Side-chain replacements at an antibody interface with a polymerase beta-like protein

The surface covered by the binder consists of a helix bearing both nonpolar and charged side chains, a neighboring strand, and several acidic loop and helix residues around them. It belongs to a polymerase beta-like protein region from the Microgenomates group, possibly a single domain of a larger protein. Structures here are modeled, and every effect on binding is a prediction drawn from them, not a measurement.

Target sequence: MTDPVAISKKFINELTTAGIPVTKVYLYGSYAKGNAKSYSDIDICIISPNLGKDLVDEMVKLRQISRRVDDRIEALPFGIDDIDNPYDPLAAEIRRFGTQINFSH

Starting antibody Fv: VH: QVQLQQPGAEVVKPGASVRLSCKASGYFDRVSVINWVKQRPGQGLEWIGNILPFKGYANHNEKFKSKATLTADTSSSTAYMQLSSLTSDDSAVYYCARLNLTRWALLYWGQGTTLTVSS VL: DVQMTQSPASLSVSVGETVTITCRASENTGQELAWYQQKQGKSPQLLVYAASKLEAGVPSRFSGSGSGTQYSLKINSLQSEDFGSYYCQHVDLYQSTFGSGTKLEIK

Structure prediction before any mutation:
């Protein structure tokens, strides 16, 4: 039984420990839409003032952290303004179907 | 299921350039990564480079940095590799492959384009 | 740049035997290592990712292991459809390296 919210909170804790400040987190994809299977990717968008600058470095860094939490995590690095980009199909999906993860610092 | 479509064969003359295509069945998003791989007859696989089409970011194996130019057109869902100053050493099968981000591995591969450099 | 040394280069074996192919990296890959099978005239197909995770649809006679700089692919009770070439790969967005390959032939 997969709890994507609990997995997301563990990931947020690991990000914070690694020195990545987390502003907002969205669950998107099949878990946000309610049609996930046990083998589905867990699509997590991380919004941070320290992200959205060098996509390749950020994808590599997030991968190194997420594999310590759950191998199904697919992490999407967003800067503060990326969620509002009208030309980014993932941003549009997250605005429409995303579930914001509540967490404390 | 994402499919990658490549032309089966290309024949070109030495000294020319060629642009090889890799058409995806779905669209490219900001984290899509297309890799290019060379295989000469009877030889192993050799990584050429990759491209993130949404931003146009490309990374190359240093060996291929002056030989290959990687581009993409997000409106047509197509990645391209241009090979310049062709010689017989460039005769090979060229694959495109999509990186899967949870596996961190090349999960979906095109069928490959057989490039023949011949006078 | 990570260099990948794969051995053996070729191997002649019979159906039913157990085969081990090894891959040595010049530096720690953090278990970001994949194994591919390529049959004659076909595109490579993913067998194993993250050093030890079996891709869906791959028979359980295949297994991957290793960490740091040492990795192995094992094929238990080899079947006739397993003949072909095998490659390891260290995957990174900036750099990626394939092993030199192992050709697995019928004895």

Numbering runs sequentially along each chain. Binder residues are marked heavy or light, and unmarked residues belong to the target. Each mutant is made from, and compared with, the best design so far, called the baseline.

The first mutant combines heavy Y to R at position 27, R to Y at position 30 and L to I at position 52 with light Y to D at position 94. Heavy Y27 rests on P89, and heavy R30 lies against L76 and F78 while pairing with D82 and D88. Heavy L52 touches L55 and V56, and light Y94 contacts V56 and hydrogen-bonds to D57. Against the baseline, the mutant ranks far lower for predicted binding and cannot be placed reliably. An aspartate near D57 may be repelled, but no replacement is isolated.

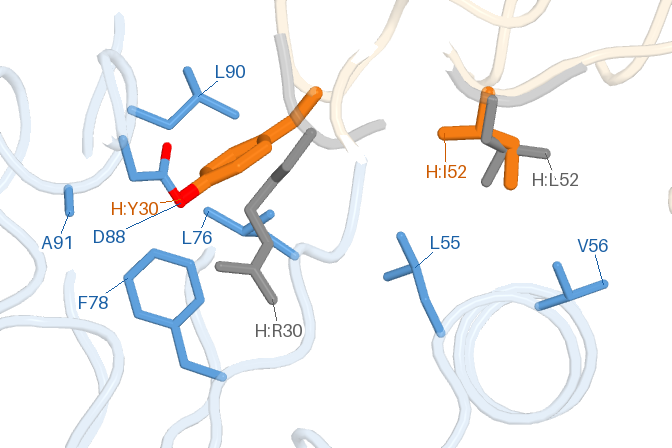
Heavy R to Y at position 30 and L to I at position 52, laid onto the earlier pose near target L55, V56, L76, F78 and D88, with old side chains gray, new ones orange and target residues blue. The close-ups each come from a single predicted structure, whose polar contacts are dashed; the text goes by what most predictions agree on, which may be fewer bonds.

Heavy R to K at position 103 alters a CDR-H3 residue that only grazes R63. Predicted affinity is compromised. The lysine is equally peripheral, and heavy R30 gains a hydrogen bond to the P77 backbone, so the contacts do not explain the decline.

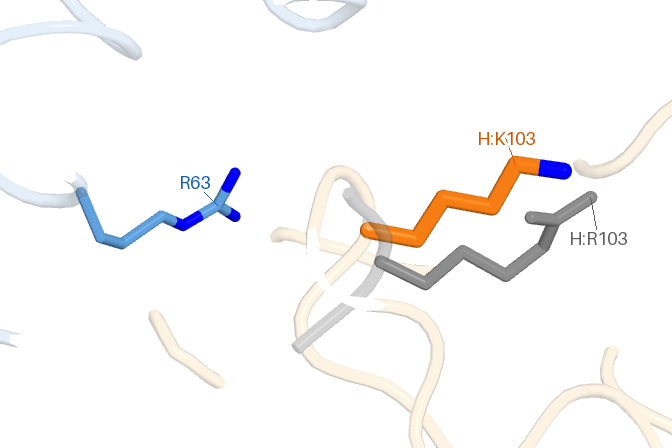
Heavy R to K at position 103, with target R63.

The next mutant joins heavy R to D at position 30 with light D to Y at position 92 and L to W at position 93. In CDR-L3, light D92 skims V60, while light L93 sits against V56, M59 and V60. The computed effect is strongly unfavorable, with no dependable binding mode. Placing an acid near D82 and D88 and crowding the helix with large rings are both plausible causes.

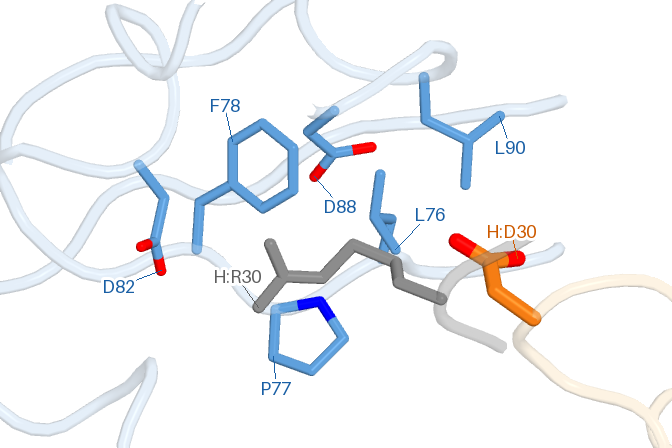
Heavy R to D at position 30, among target L76, P77, F78, D82, D88 and L90.

Heavy R to M at position 30 is tested with heavy Y to F at position 57 and light G to Y at position 30. Heavy Y57 brushes L55 and V56, and the light G30 backbone hydrogen-bonds to R67. Modeled binding is severely impaired, and the pose is uncertain. Methionine cannot form the arginine's salt bridges, and tyrosine may restrict a glycine-containing loop, but these effects cannot be separated.

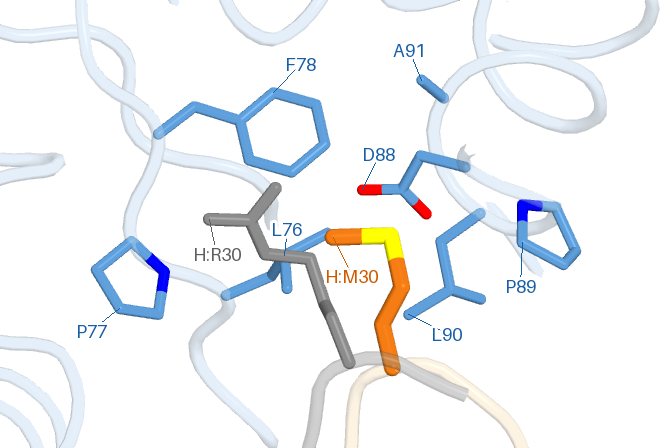
Heavy R to M at position 30, laid onto the earlier pose near target L76, F78, D88 and L90.

Another mutant pairs heavy Y to W at position 57 with light G to S at position 30, E to D at position 32 and Y to E at position 94. Light E32 forms salt bridges with R63 and R67, the latter also held by light G30. The mutant is predicted to bind far worse than the baseline and has no reliable pose. The shorter acid may fall short of the arginines, or the new glutamate may repel D57.

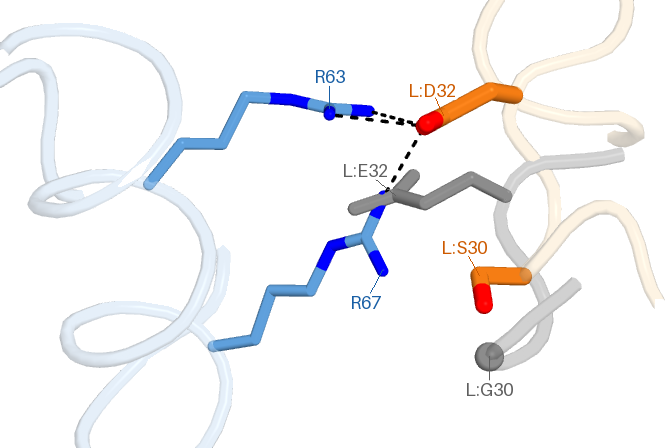
Light E to D at position 32 and G to S at position 30, with target R63 and R67.

Heavy V to S at position 31 replaces a CDR-H1 side chain that touches M59. The mutant ranks far below the baseline in predicted binding, and its placement is unresolved. In this setting, the nonpolar contact with methionine may help seat the loop.

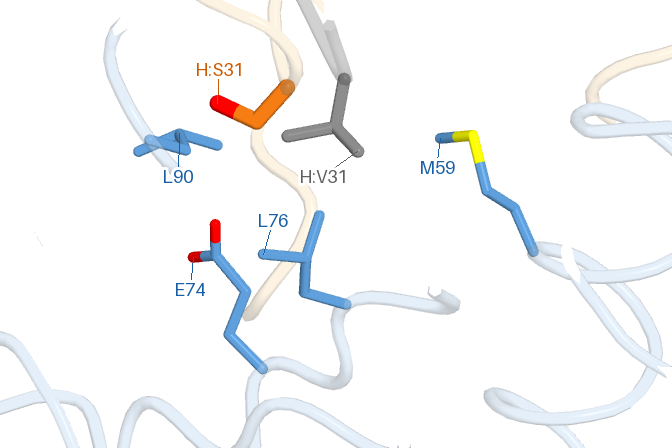
Heavy V to S at position 31, laid onto the earlier pose near target M59, E74, L76 and L90.

Heavy V to T at position 31 keeps the branched shape facing M59 but exchanges a methyl group for a hydroxyl. Expected affinity is badly compromised, again without a trustworthy pose. Together with the serine result, this suggests that polarity, more than size, is the difficulty here in the starting design.

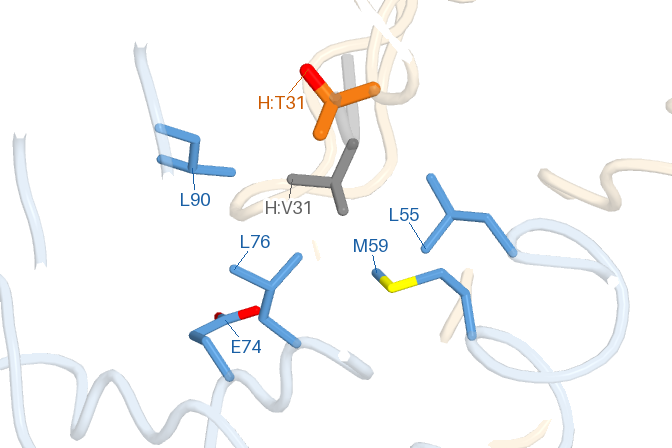
Heavy V to T at position 31, with target L55, M59, E74, L76 and L90.

Heavy R to S at position 30 and F to I at position 54 accompany light L to I at position 93. Heavy F54, in CDR-H2, lies against D88, and the other two residues meet the strand and the helix respectively. The predicted effect is highly unfavorable, and no convincing complex emerges. Lost charge or altered nonpolar shape could each contribute.

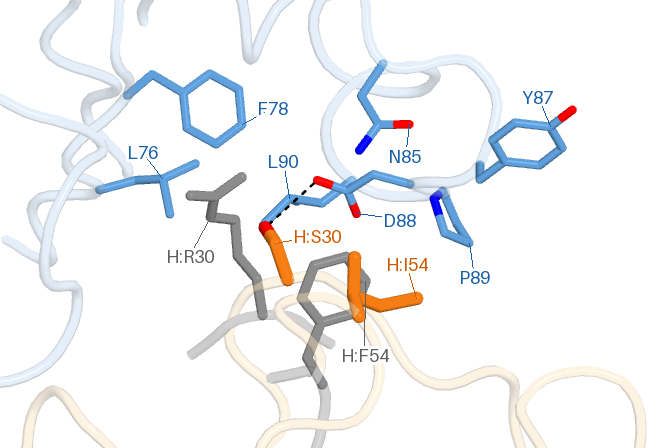
Heavy R to S at position 30 and F to I at position 54, near target L76, F78, D88, P89 and L90.

Heavy Y to R at position 27 and R to Y at position 30 return, now with light E to D at position 32 and Y to F at position 94. The original residues contact P89, the D82 and D88 pair, the helix arginines and D57, respectively. Computed binding is greatly impaired, with no settled pose. Phenylalanine lacks the hydroxyl available to D57, though it is only one of several possible causes.

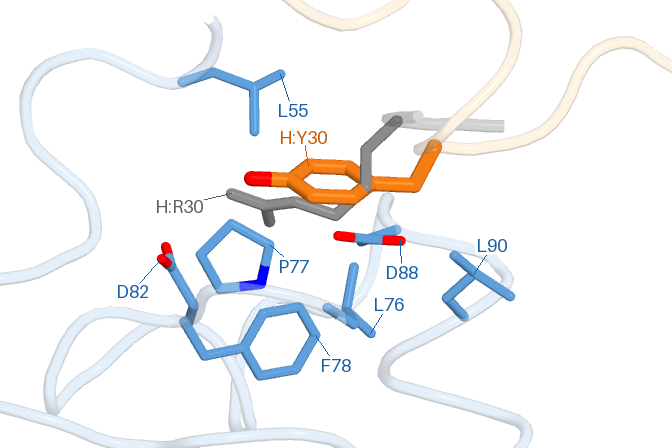
Heavy R to Y at position 30, laid onto the earlier pose near target L76, F78, D82 and D88.

Heavy D to L at position 29 and L to D at position 101 are combined with light Y to W at position 94, beside V56 and D57. Heavy D29 touches L90, and heavy L101 lies against M59 and E74. The prediction is for far worse binding than the baseline, and the binder's position is uncertain. An acid between a methionine and a glutamate is a likely liability, although it is not tested alone.

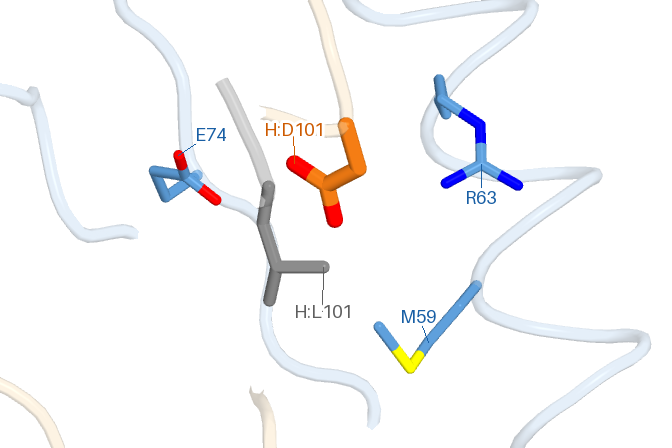
Heavy L to D at position 101, with target M59, R63 and E74.

Heavy T to G at position 102 removes a CDR-H3 side chain from a residue that hydrogen-bonds to D41, touches E74 and binds R63 through its backbone. The mutant ranks higher for predicted binding and becomes the baseline. The bond to R63 survives, while heavy N100 and the heavy L101 backbone gain hydrogen bonds to E74. Heavy V31 reaches L76, and light Y94 loses some contact with D57. Glycine probably lets the loop settle against the strand, outweighing the lost bond to D41.

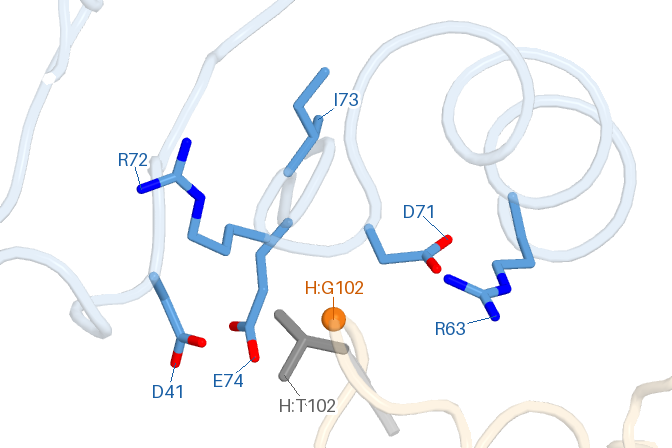
Heavy T to G at position 102, with target D41, R63 and D71 through E74.

Heavy W to F at position 104 shrinks a ring that lies across V60 and R63. Predicted affinity is compromised. Phenylalanine retains R63 but loses V60; elsewhere heavy K55 meets L55 and heavy F54 leaves D88. The broader indole seems better able to span both helix residues.

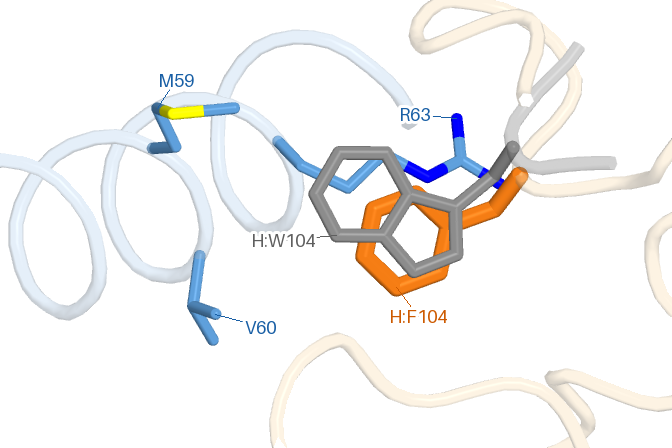
Heavy W to F at position 104, with target M59, V60 and R63.

Light K to N at position 53 changes a CDR-L2 residue that touches D71 and forms a salt bridge with it. The modeled effect is roughly neutral, and the baseline stands. Asparagine hydrogen-bonds to D71 instead, suggesting that the charge contributes little.

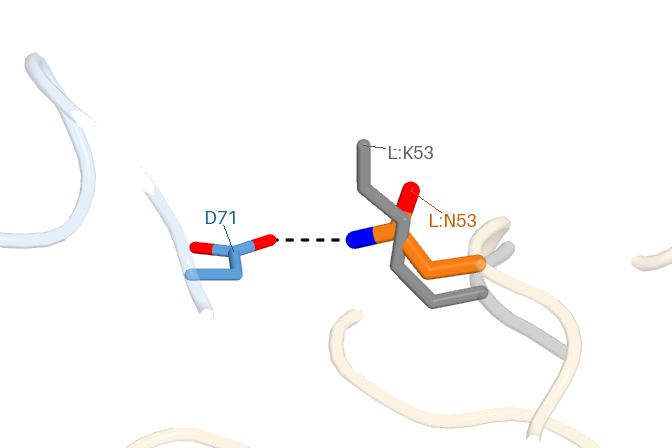
Light K to N at position 53, with target D71.

Heavy R to G at position 30 and N to S at position 100 come with light A to V at position 50 and Y to N at position 94. Heavy R30 still bridges D82 and D88, heavy N100 bonds to E74, light A50 grazes R63 and R67, and light Y94 contacts V56 and D57. Predicted binding is essentially unchanged, and the mutant is not retained. Serine preserves the E74 bond, but the other new residues make little or no contact. Backbone bonds to R63 and R67 disappear, perhaps offset as heavy Y108 bonds to D41 and heavy K55 meets L55. Heavy R30 is thus dispensable in this combination, which cautions against blaming its replacement alone for earlier losses.

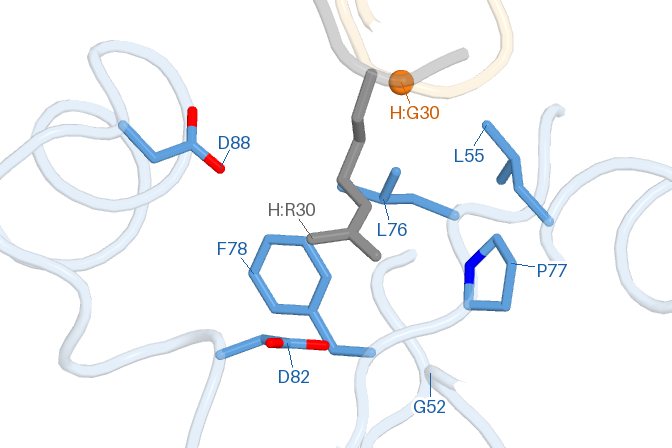
Heavy R to G at position 30, near target L55, L76, F78, D82 and D88.

Heavy D to F at position 29, L to I at position 52 and R to K at position 103 are joined by light Y to R at position 94. In the baseline, these residues touch L90, touch L55, pair with D41, and contact V56 and D57, respectively. The mutant is predicted to bind better, and all four replacements carry forward. Light R94 keeps V56 and forms salt bridges with D54 and D57. Heavy I52 retains L55, heavy F29 has no steady partner, and heavy K103 gives up D41. Heavy F28 gains Y28 and G29, and heavy V31 gains L90, while heavy R30 leaves L76, F78 and D82. The new charge pairing is an attractive explanation, but it is not isolated.

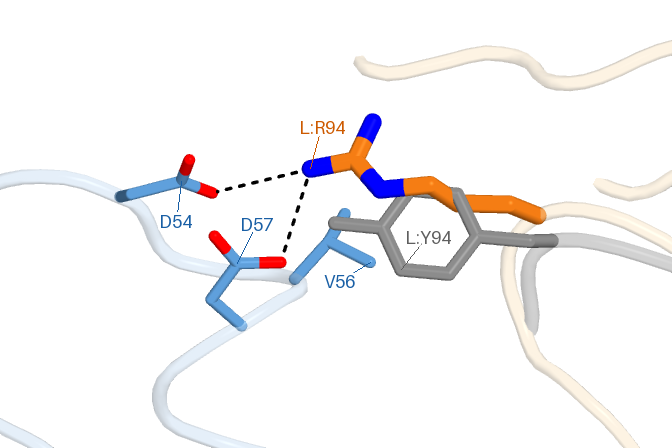
Light Y to R at position 94, with target D54, V56 and D57.

Light K to N at position 53 is repeated on this baseline, where the lysine still pairs with D71. The mutant ranks about equally for predicted binding and is set aside. Asparagine now scarcely reaches D71, so this contact appears to matter little in either setting.

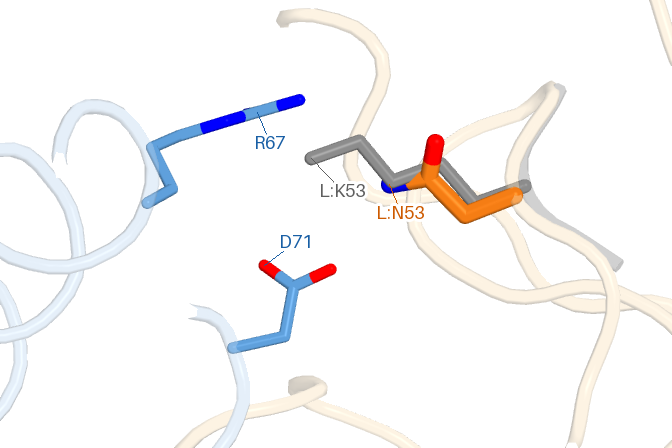
Light K to N at position 53, with target R67 and D71.

A heavy-chain mutant combines V to S at position 31, K to R at position 55 and N to G at position 100. Heavy V31 now lies against L76 and L90, heavy K55 has no consistent contact, and heavy N100 bonds to E74. Predicted affinity is improved, and all three are kept. Heavy R55 touches L55 and pairs with D82 and D88, as heavy R30 leaves D88 and meets P89. Heavy S31 contacts Y28 and L90, heavy G100 only skims E74, and light L93 loses V60. Heavy F54 and heavy L101 now cover L76, which may explain why the serine that was so costly alone is tolerated here. No single replacement can be credited.

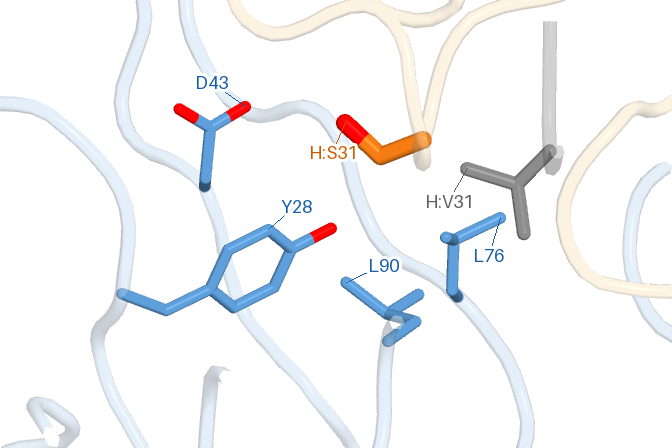
Heavy V to S at position 31, with target Y28, D43, L76 and L90.

This mutant is the best design overall, with a confidently modeled interface and far better predicted binding than the start. It carries heavy F29, S31, I52, R55, G100, G102 and K103, and light R94.

Final sequence: VH: QVQLQQPGAEVVKPGASVRLSCKASGYFFRSSVINWVKQRPGQGLEWIGNIIPFRGYANHNEKFKSKATLTADTSSSTAYMQLSSLTSDDSAVYYCARLGLGKWALLYWGQGTTLTVSS VL: DVQMTQSPASLSVSVGETVTITCRASENTGQELAWYQQKQGKSPQLLVYAASKLEAGVPSRFSGSGSGTQYSLKINSLQSEDFGSYYCQHVDLRQSTFGSGTKLEIK

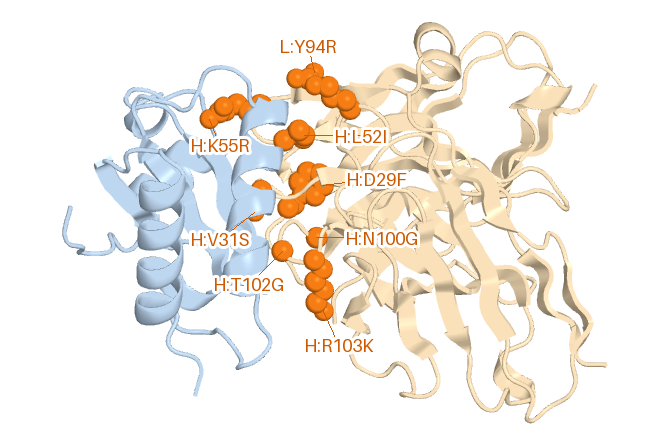
The final complex, with the target pale blue, the binder pale orange and side chains that differ from the start shown as orange spheres.

The predictions favor nonpolar coverage of this target, bordered by complementary charges. Heavy I52, heavy Y57 and light L93 cover L55, V56 and M59, while heavy F54 and heavy L101 cover the patch around L76. A broad ring at heavy position 104 spans V60 and R63. Glycine at heavy position 102, the only replacement to improve predicted binding alone, appears to bring the CDR-H3 backbone toward E74, which also pairs with heavy R98. In the best model, arginines at light position 94 and heavy position 55 meet the D54/D57 and D82/D88 pairs, and light E32 meets R63 and R67. Light position 53 accepts either lysine or asparagine.

The predictions disfavor phenylalanine in place of heavy W104, and a polar residue at heavy position 31 or lysine at heavy position 103 when introduced alone into the starting design. Acids facing the target's acidic groups also seem best avoided, although that evidence comes only from combined replacements.